The target is a four helix bundle protein from the Patescibacteria group, and the binder is a nanobody.

Target sequence: MELNDLEIYKLAKNISDASWGIYLQLDWQDKKIMGDQFISAIDSIGANIAEGFGRFHYLDRNKFNYNARGSLFESLNWLDLLLKRNKIDNVRFEELSRELKNLGVKLNNYIQSTKRIKRSTESL

Starting binder, the first baseline: QVQLVESGGGLVQPGGRLRLSCAASGFTFRIYSMQWYRQSPGTERELVAAIDTGDGDTDYGDSVKGRFTISRDNAKTTVYLEMNSLKPEDTATYYCSASAGYRDYWGRGTQVTVSS

Folding the sequences together gives this model.
Amino acid sequence: MELNDLEIYKLAKNISDASWGIYLQLDWQDKKIMGDQFISAIDSIGANIAEGFGRFHYLDRNKFNYNARGSLFESLNWLDLLLKRNKIDNVRFEELSRELKNLGVKLNNYIQSTKRIKRSTESL
Amino acid sequence: QVQLVESGGGLVQPGGRLRLSCAASGFTFRIYSMQWYRQSPGTERELVAAIDTGDGDTDYGDSVKGRFTISRDNAKTTVYLEMNSLKPEDTATYYCSASAGYRDYWGRGTQVTVSS
């Protein structure tokens, strides 16, 4: 399996693409205060999934998957602030929030399946 | 400023137990995953336990599974490592780590020595 075939990685990349559109519409001051941190948190979701995918040991893989979940929560926090400060509209907020939450569910399933494979290997 | 301060290390006999603590400050603790690493002289740093954000799904290295327990108290911004059935090979400096996104923070470590 290649990294680009991993569903959670593809979802994370799509979220990164959508979030870049939000970033570009922010003025310079809003980019500085919120936007740079928002995009950093968003992009780190996929970065951590990719880092974990390359790890031989399942514990290391899940450490990076946990990092990705933390980035996802940080991203939701920044997205909420962008809405509350009137920097994005409610439609854009709802779409991206829904995609992030969906990714969160799939990431959790991926983490648990990694732990299941580890247990199966140890039981032989 | 971010701080991670480990405590609870010491000298203990084989079969003994210790509880390590890592007090964290300077960041939003609940959204960071937390880890314990260990390192013996001349070896690479080894990830021994990890705990997820929030309510804390956990995972362990094979050498410590069943003997060590990682936990977190989000109200006290503290992560713990309960170590039971300690062996001489558990002797190491134990480091607390906090991770989110591209950020990794490290404590200075606490020494655990298991010796008869």

Everything said here about structure or binding comes from computation; none of it has been measured in a laboratory.

Trial 1: D52H, D59G, G101W

Would D52H, D59G and G101W together be a step backward for this binder? Yes, predicted binding worsens by a large margin. In the baseline, D52 (CDR2) packs on the target's Y66 and R69 and forms a salt bridge with R69. D59, also in CDR2, touches L59, hydrogen-bonds to N62 and pairs with K118. G101, in CDR3, makes backbone hydrogen bonds to N48 and S71. The mutant's modelled position is too uncertain to show what replaces these. Losing two acids that face basic residues probably hurts, but the three mutations can't be separated. The baseline stays.

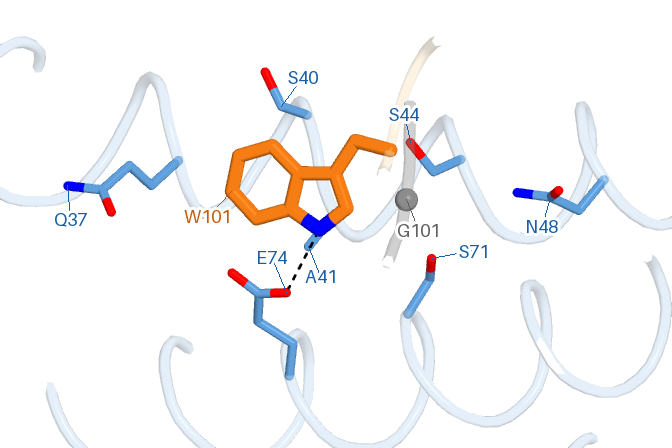
G101W in close-up, with the old side chain in gray, the new one in orange and target residues including N48, S71 and E74 in blue. In every panel, a dashed line is a polar contact in that particular model; the text goes by what most predictions agree on, which may be fewer bonds.

Trial 2: S33N, S99Q, A100K

Would swapping the baseline for the S33N, S99Q, A100K mutant improve our predicted hit against the target? No, it's a setback, a plain one. S33 (CDR1) packs on the target's Y66 and hydrogen-bonds to N67. In CDR3, S99 only grazes K63 and N67, while A100 lightly meets N67 and S71. The new side chains are all larger and polar, but the model gives no dependable view of where they land. The contacts therefore don't explain the result, and no single mutation can be blamed. The baseline stays.

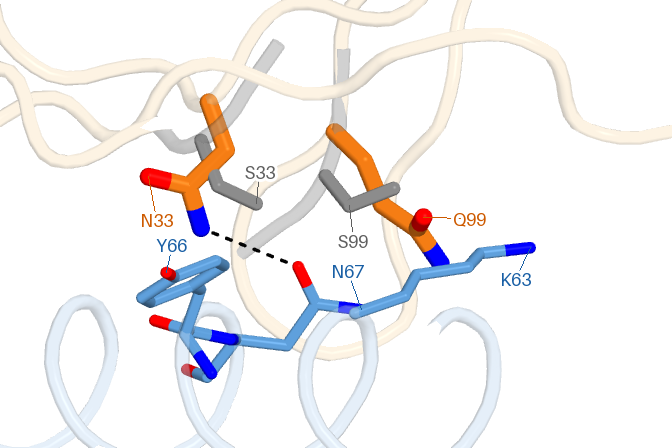
S33N and S99Q in close-up, near the target's K63, Y66 and N67.

Trial 3: T53L

Tighter or looser binding after T53L? Looser, and by a lot, according to the prediction. T53 sits in CDR2 and packs on the target's F73. Leucine is bulkier and fully nonpolar, which might sound like a good match for an aromatic neighbor. Yet the mutant has no trustworthy modelled placement, so its contacts can't be compared. Perhaps the extra bulk is poorly tolerated here, but that is only an inference. This mutation is alone, so the predicted loss belongs to it. The baseline stays.

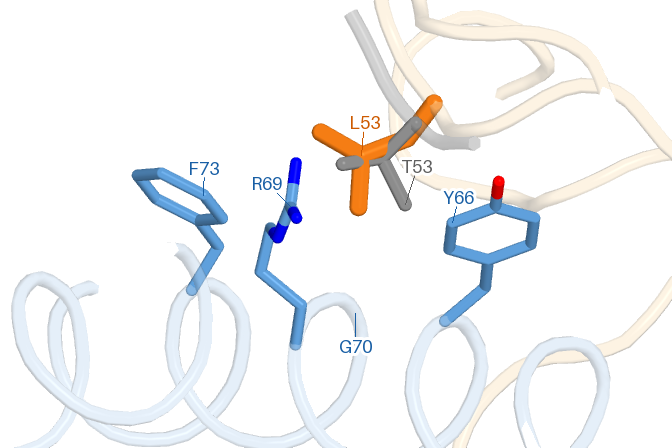
T53L in close-up, with the target's Y66, R69, G70 and F73.

Trial 4: S99N, Y102R, D104N

Do S99N, Y102R and D104N, all in CDR3, disrupt the binder's association with the target? Yes, association is predicted to be strongly disrupted. Y102 is the main contact of the three, packing on the target's S44 and A47. S99 and D104 sit lightly against K63 and N67. Y102R trades an aromatic ring for a positive charge, which plausibly suits small A47 less well. Still, the modelled complex is unsettled and the mutations come as a set, so this remains a suspicion. The baseline stays.

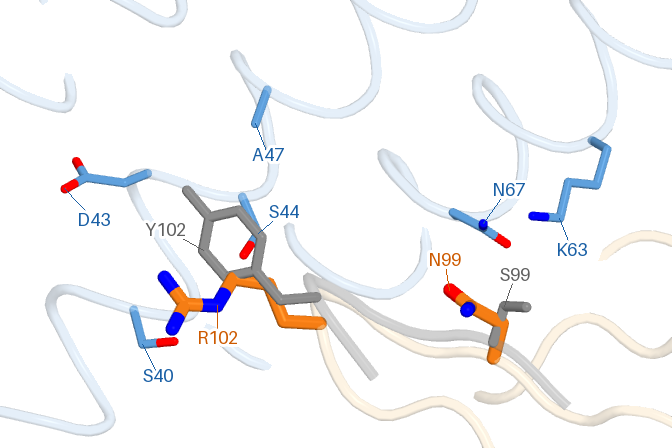
Y102R and S99N in close-up, around the target's S44, A47, K63 and N67.

Trial 5: G101P

Classify the G101P mutant as affinity-enhancing, affinity-reducing or neutral toward the target. Affinity-reducing, with a large predicted drop. G101 is in CDR3, and its backbone hydrogen-bonds to the target's N48 and S71. Glycine is the most flexible residue and proline the most rigid, so the loop may no longer be able to present its backbone in the same way. The model doesn't place the mutant firmly enough to confirm that. With only one mutation, though, the predicted cost is clearly tied to this position. The baseline stays.

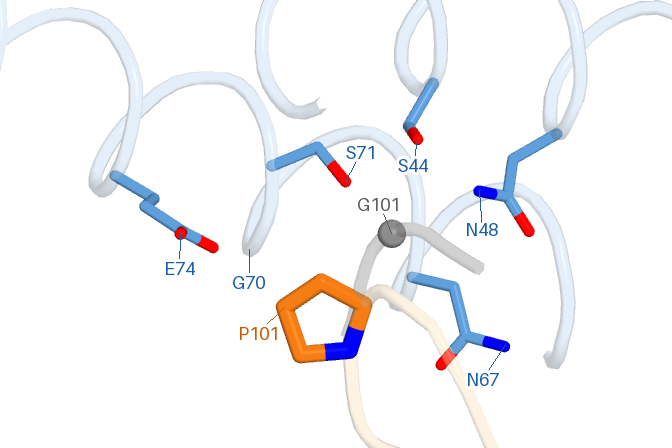
G101P in close-up, with the target's N48, S71 and neighboring residues.

Trial 6: A100K

Tell me whether A100K leaves the binder binding the target better or worse than the baseline. Neither; predicted binding looks about equal. A100 (CDR3) has only slight contact with the target's N67 and S71. K100 packs on G70 and E74 and forms a salt bridge with E74, as opposite charges should. But the binder's R103 loses its own salt bridge with E74. One basic partner seems to replace another, which would fit the flat result. The mutation is not carried forward, and the baseline stays.

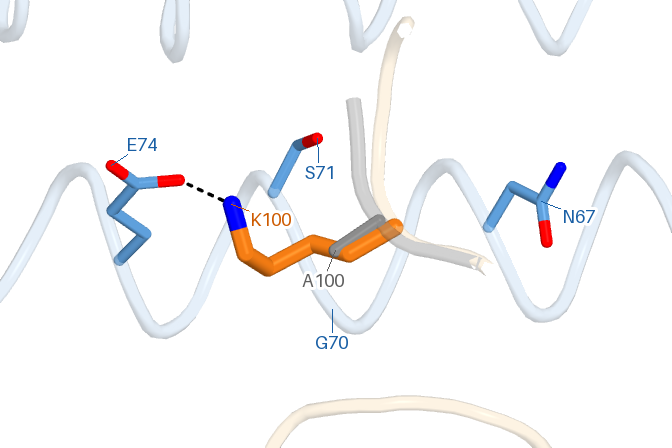
A100K in close-up, with the target's N67, G70, S71 and E74.

Trial 7: D104Q

Would D104Q be a step backward for this binder? No, a step forward, by a plain predicted margin. In the baseline, D104 (CDR3) comes near the target's K63 and N67 without a firm contact. Q104 hydrogen-bonds to K63, and the binder's nearby S99 gains a hydrogen bond to N67. Glutamine is longer than aspartate and still polar, so it probably reaches K63 more easily. D104Q is carried forward into the new baseline.

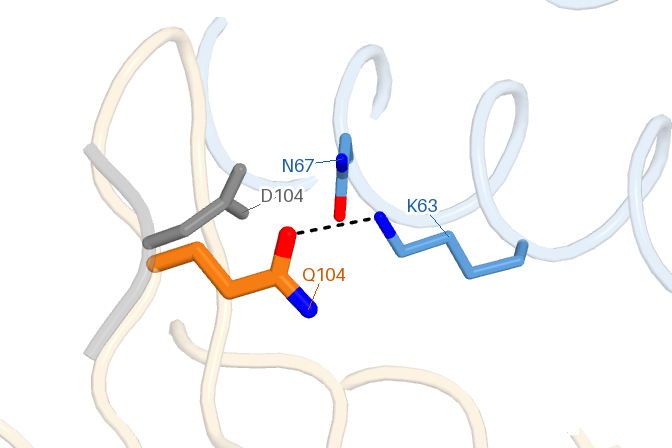
D104Q in close-up, beside the target's K63 and N67.

Trial 8: S33N, G54V, A100K

Would swapping the baseline for the S33N, G54V, A100K mutant improve our predicted hit against the target? Yes, a large improvement. N33 (CDR1) keeps S33's packing on the target's Y66 and its hydrogen bond to N67, and adds a hydrogen bond to the backbone of Y66. In CDR2, G54 has no steady contact, whereas V54 packs on R69 and F73. K100 (CDR3) pairs with E74, again while R103 loses that bridge. A nonpolar side chain against F73 is a sensible match, but the gain belongs to the set. All three mutations join D104Q in the new baseline.

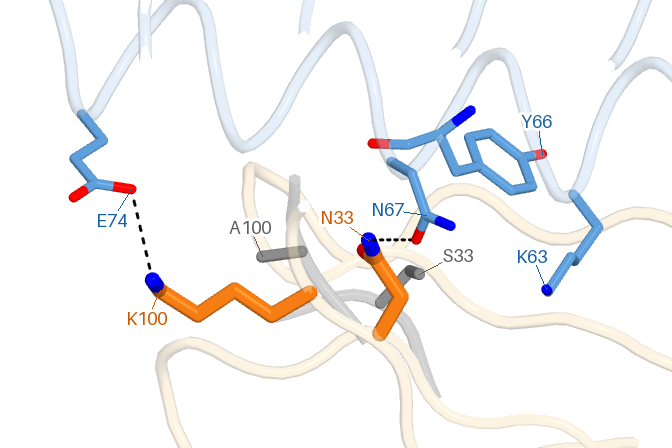
S33N and A100K in close-up, with the target's K63, Y66, N67 and E74.

Trial 9: D55G, D57E, G101S

Tighter or looser binding after D55G, D57E and G101S? Much looser, the prediction says. In CDR2, D55 forms a salt bridge with the target's R69, while D57 packs on Y66, hydrogen-bonds to Y66 and Q112 and pairs with K115. G101 holds N48 through its backbone. D55G removes a charge opposite R69, a likely cost. D57E keeps its charge but is longer, and its effect can't be isolated. The mutant's pose is too doubtful to read new contacts. The baseline stays.

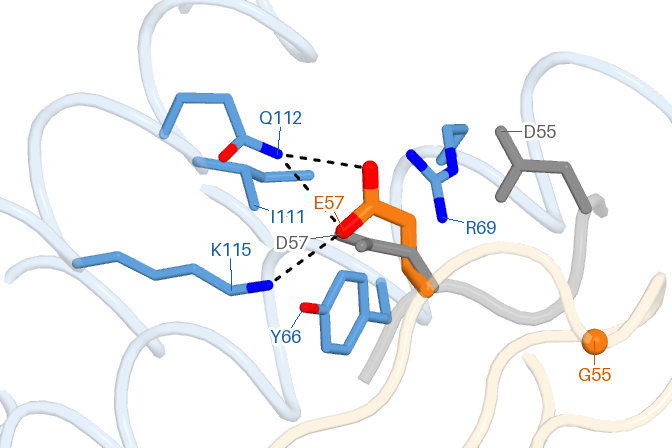
D57E and D55G in close-up, near the target's Y66, R69, Q112 and K115.

Trial 10: Q35Y, G101S, Q104G

Do Q35Y, G101S and Q104G disrupt the binder's association with the target? Yes, association is predicted to weaken plainly. Y35 (CDR1) still packs on the target's K63, as Q35 does. S101 loses the backbone hydrogen bond to N48 and merely grazes N67. G104, with no side chain to offer, loses the hydrogen bond to K63, although the binder's Y37 gains one there. Y102 also gives up its contacts with S44. The lost polar contacts probably matter, but the blame is shared. The baseline stays.

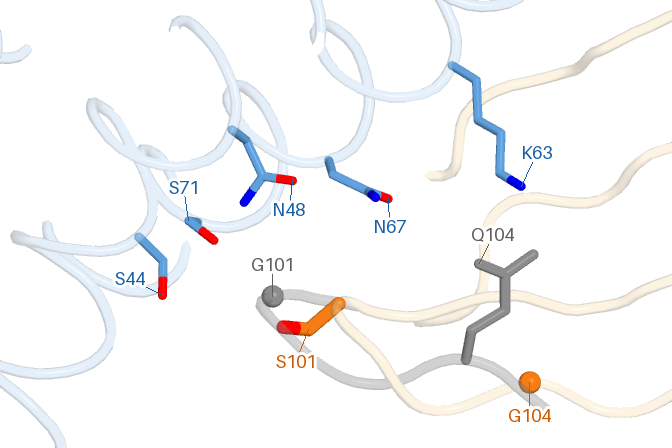
G101S and Q104G in close-up, with the target's S44, N48, K63, N67 and S71.

Trial 11: S99D

Classify the S99D mutant as affinity-enhancing, affinity-reducing or neutral toward the target. Neutral, by prediction. S99 (CDR3) hydrogen-bonds to the target's N67, and D99 does the same. Elsewhere, the binder's K65 gains a hydrogen bond to the backbone of K115, while G101 loses its bond to N48 and Y102 its bond to the backbone of S44. Since both side chains are small and polar, keeping the N67 contact may be why little changes. The mutation is not carried forward, and the baseline stays.

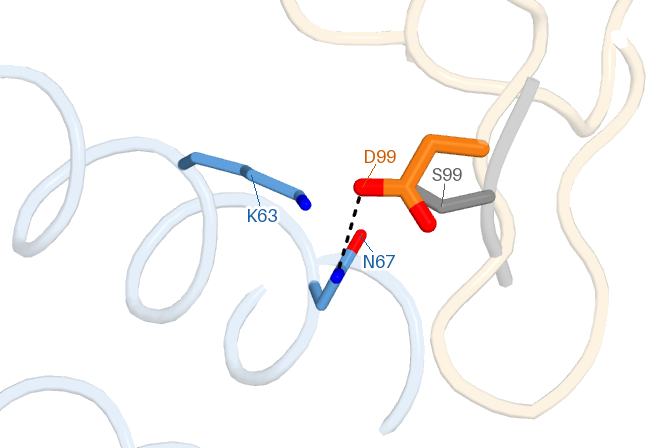
S99D in close-up, beside the target's K63 and N67.

Trial 12: N33R, V54G, G101L

Tell me whether N33R, V54G and G101L leave the binder binding the target better or worse than the baseline. Worse, by a large predicted margin. N33 contacts the target's Y66 and N67, V54 packs on R69 and F73, and G101's backbone bonds to N48. V54G strips away a nonpolar side chain, and N33R puts a large positive charge in place of a compact polar group. Either could hurt, but the mutant's modelled position is unreliable and the mutations aren't separated. The baseline stays.

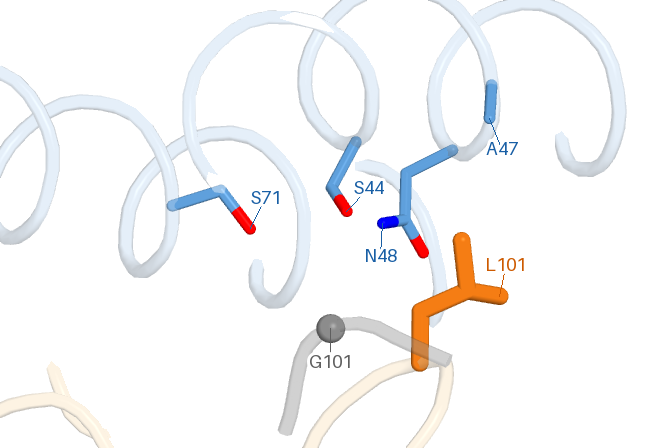
G101L in close-up, with the target's S44, A47, N48 and S71.

Trial 13: A50P, D55G, D57L

Would A50P, D55G and D57L, all in CDR2, be a step backward for this binder? Yes, predicted binding worsens greatly. A50 packs on the target's Y66, D55 pairs with R69, and D57 pairs with K115 and hydrogen-bonds to Y66 and Q112. Two negative charges facing basic residues disappear together, which is the likeliest source of trouble. A50P may add to it, and no settled pose is available to divide the blame. The baseline stays.

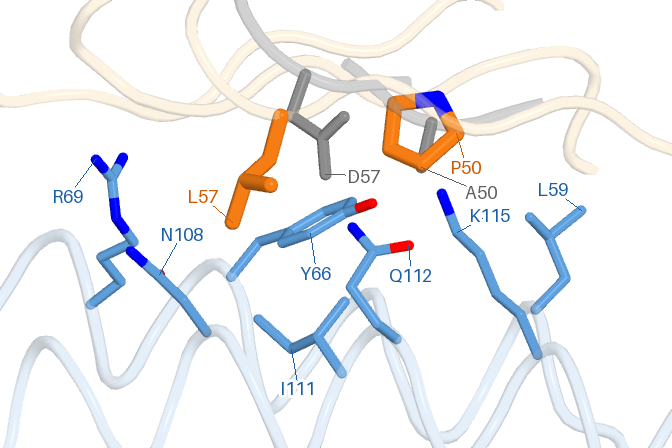
D57L and A50P in close-up, around the target's L59, Y66, Q112 and K115.

Trial 14: A50L, D57I, G101Y

Would swapping the baseline for the A50L, D57I, G101Y mutant improve our predicted hit against the target? No, a large setback. Here the new contacts are visible. L50 packs on the target's L59, K63 and Y66, more than A50 reaches. Y101 packs on A41, S44, S71 and E74 and hydrogen-bonds to E74, but the backbone bond to N48 is gone. I57 keeps only its packing on Y66, losing the bonds to Y66 and Q112 and the salt bridge with K115. Added packing apparently doesn't repay those polar losses, though no single mutation is isolated. The baseline stays.

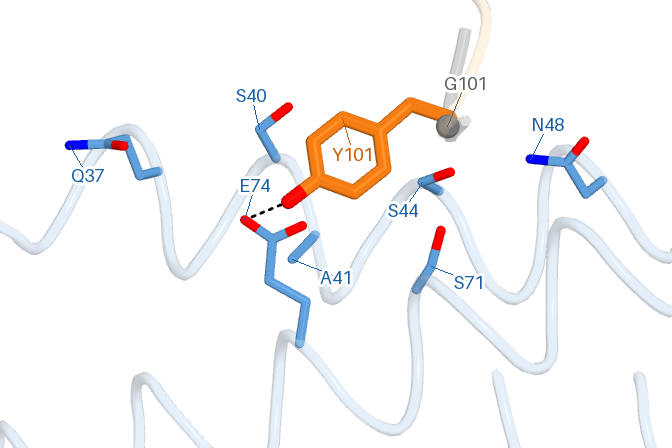
G101Y in close-up, with the target's A41, S44, N48, S71 and E74.

Trial 15: A50I

Tighter or looser binding after A50I? Tighter, by a plain predicted margin. A50 (CDR2) packs only on the target's Y66, while I50 packs on L59, K63 and Y66. There is a price: T58 loses a backbone hydrogen bond to Y66, and D59 and Y60 lose their contacts with K118. The larger nonpolar surface probably outweighs these losses. A50I is carried forward into the new baseline.

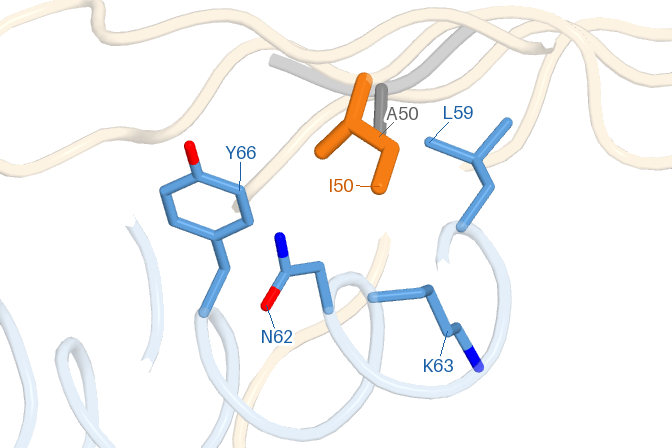
A50I in close-up, with the target's L59, N62, K63 and Y66.

Trial 16: G101L

Does G101L disrupt the binder's association with the target? Yes, association is predicted to weaken plainly. G101 (CDR3) offers the target's N48 a backbone hydrogen bond. L101 loses it and packs on A41 and S71 instead. The new nonpolar contact seems not to make up for the lost bond. The mutation stands alone, so the predicted cost is its own. The baseline stays.

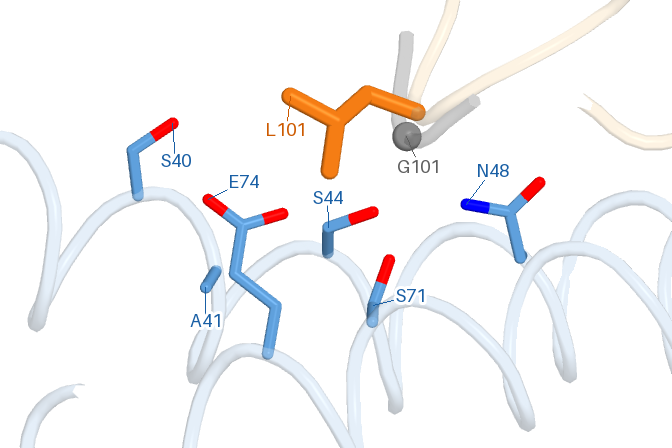
G101L in close-up, with the target's A41, S44, N48, S71 and E74.

The final design

The last baseline is the overall best, predicted to bind far better than the starting binder. It carries S33N, A50I, G54V, A100K and D104Q.

Final binder: QVQLVESGGGLVQPGGRLRLSCAASGFTFRIYNMQWYRQSPGTERELVAIIDTVDGDTDYGDSVKGRFTISRDNAKTTVYLEMNSLKPEDTATYYCSASKGYRQYWGRGTQVTVSS

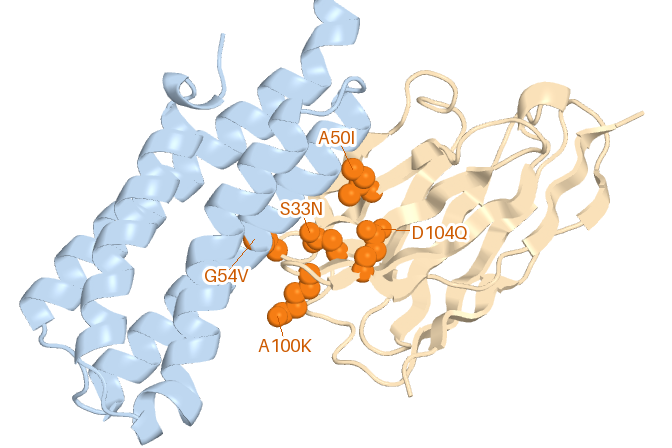
The whole final complex, with the target in pale blue, the binder in pale orange and the side chains that differ from the start as orange spheres.

What this target wants from a binder

The predictions favor acids in CDR2 facing the target's basic residues: D52 and D55 toward R69, and D57 toward K115. Every mutant that replaces one of them is predicted to fare far worse, though always alongside other mutations. Between these acids, nonpolar side chains look useful. I50 against L59, K63 and Y66 is supported on its own; V54 against R69 and F73 is supported only as part of a set. T53 is best left alone, since T53L is costly by itself.

In CDR1, a compact polar residue at 33 suits Y66 and N67, with N33 favored only in combination. In CDR3, keep G101: proline and leucine each hurt alone, and no replacement tried there comes out ahead. Q104 reaches K63 and helps by itself. K100 can pair with E74 but adds nothing measurable in the predictions when alone. Position 99 accepts serine or aspartate about equally, and Y102 is worth keeping against S44 and A47, although its one replacement is tested only in a group.

Above all, avoid trading CDR2's charges for grease, or G101's backbone contact for bulk.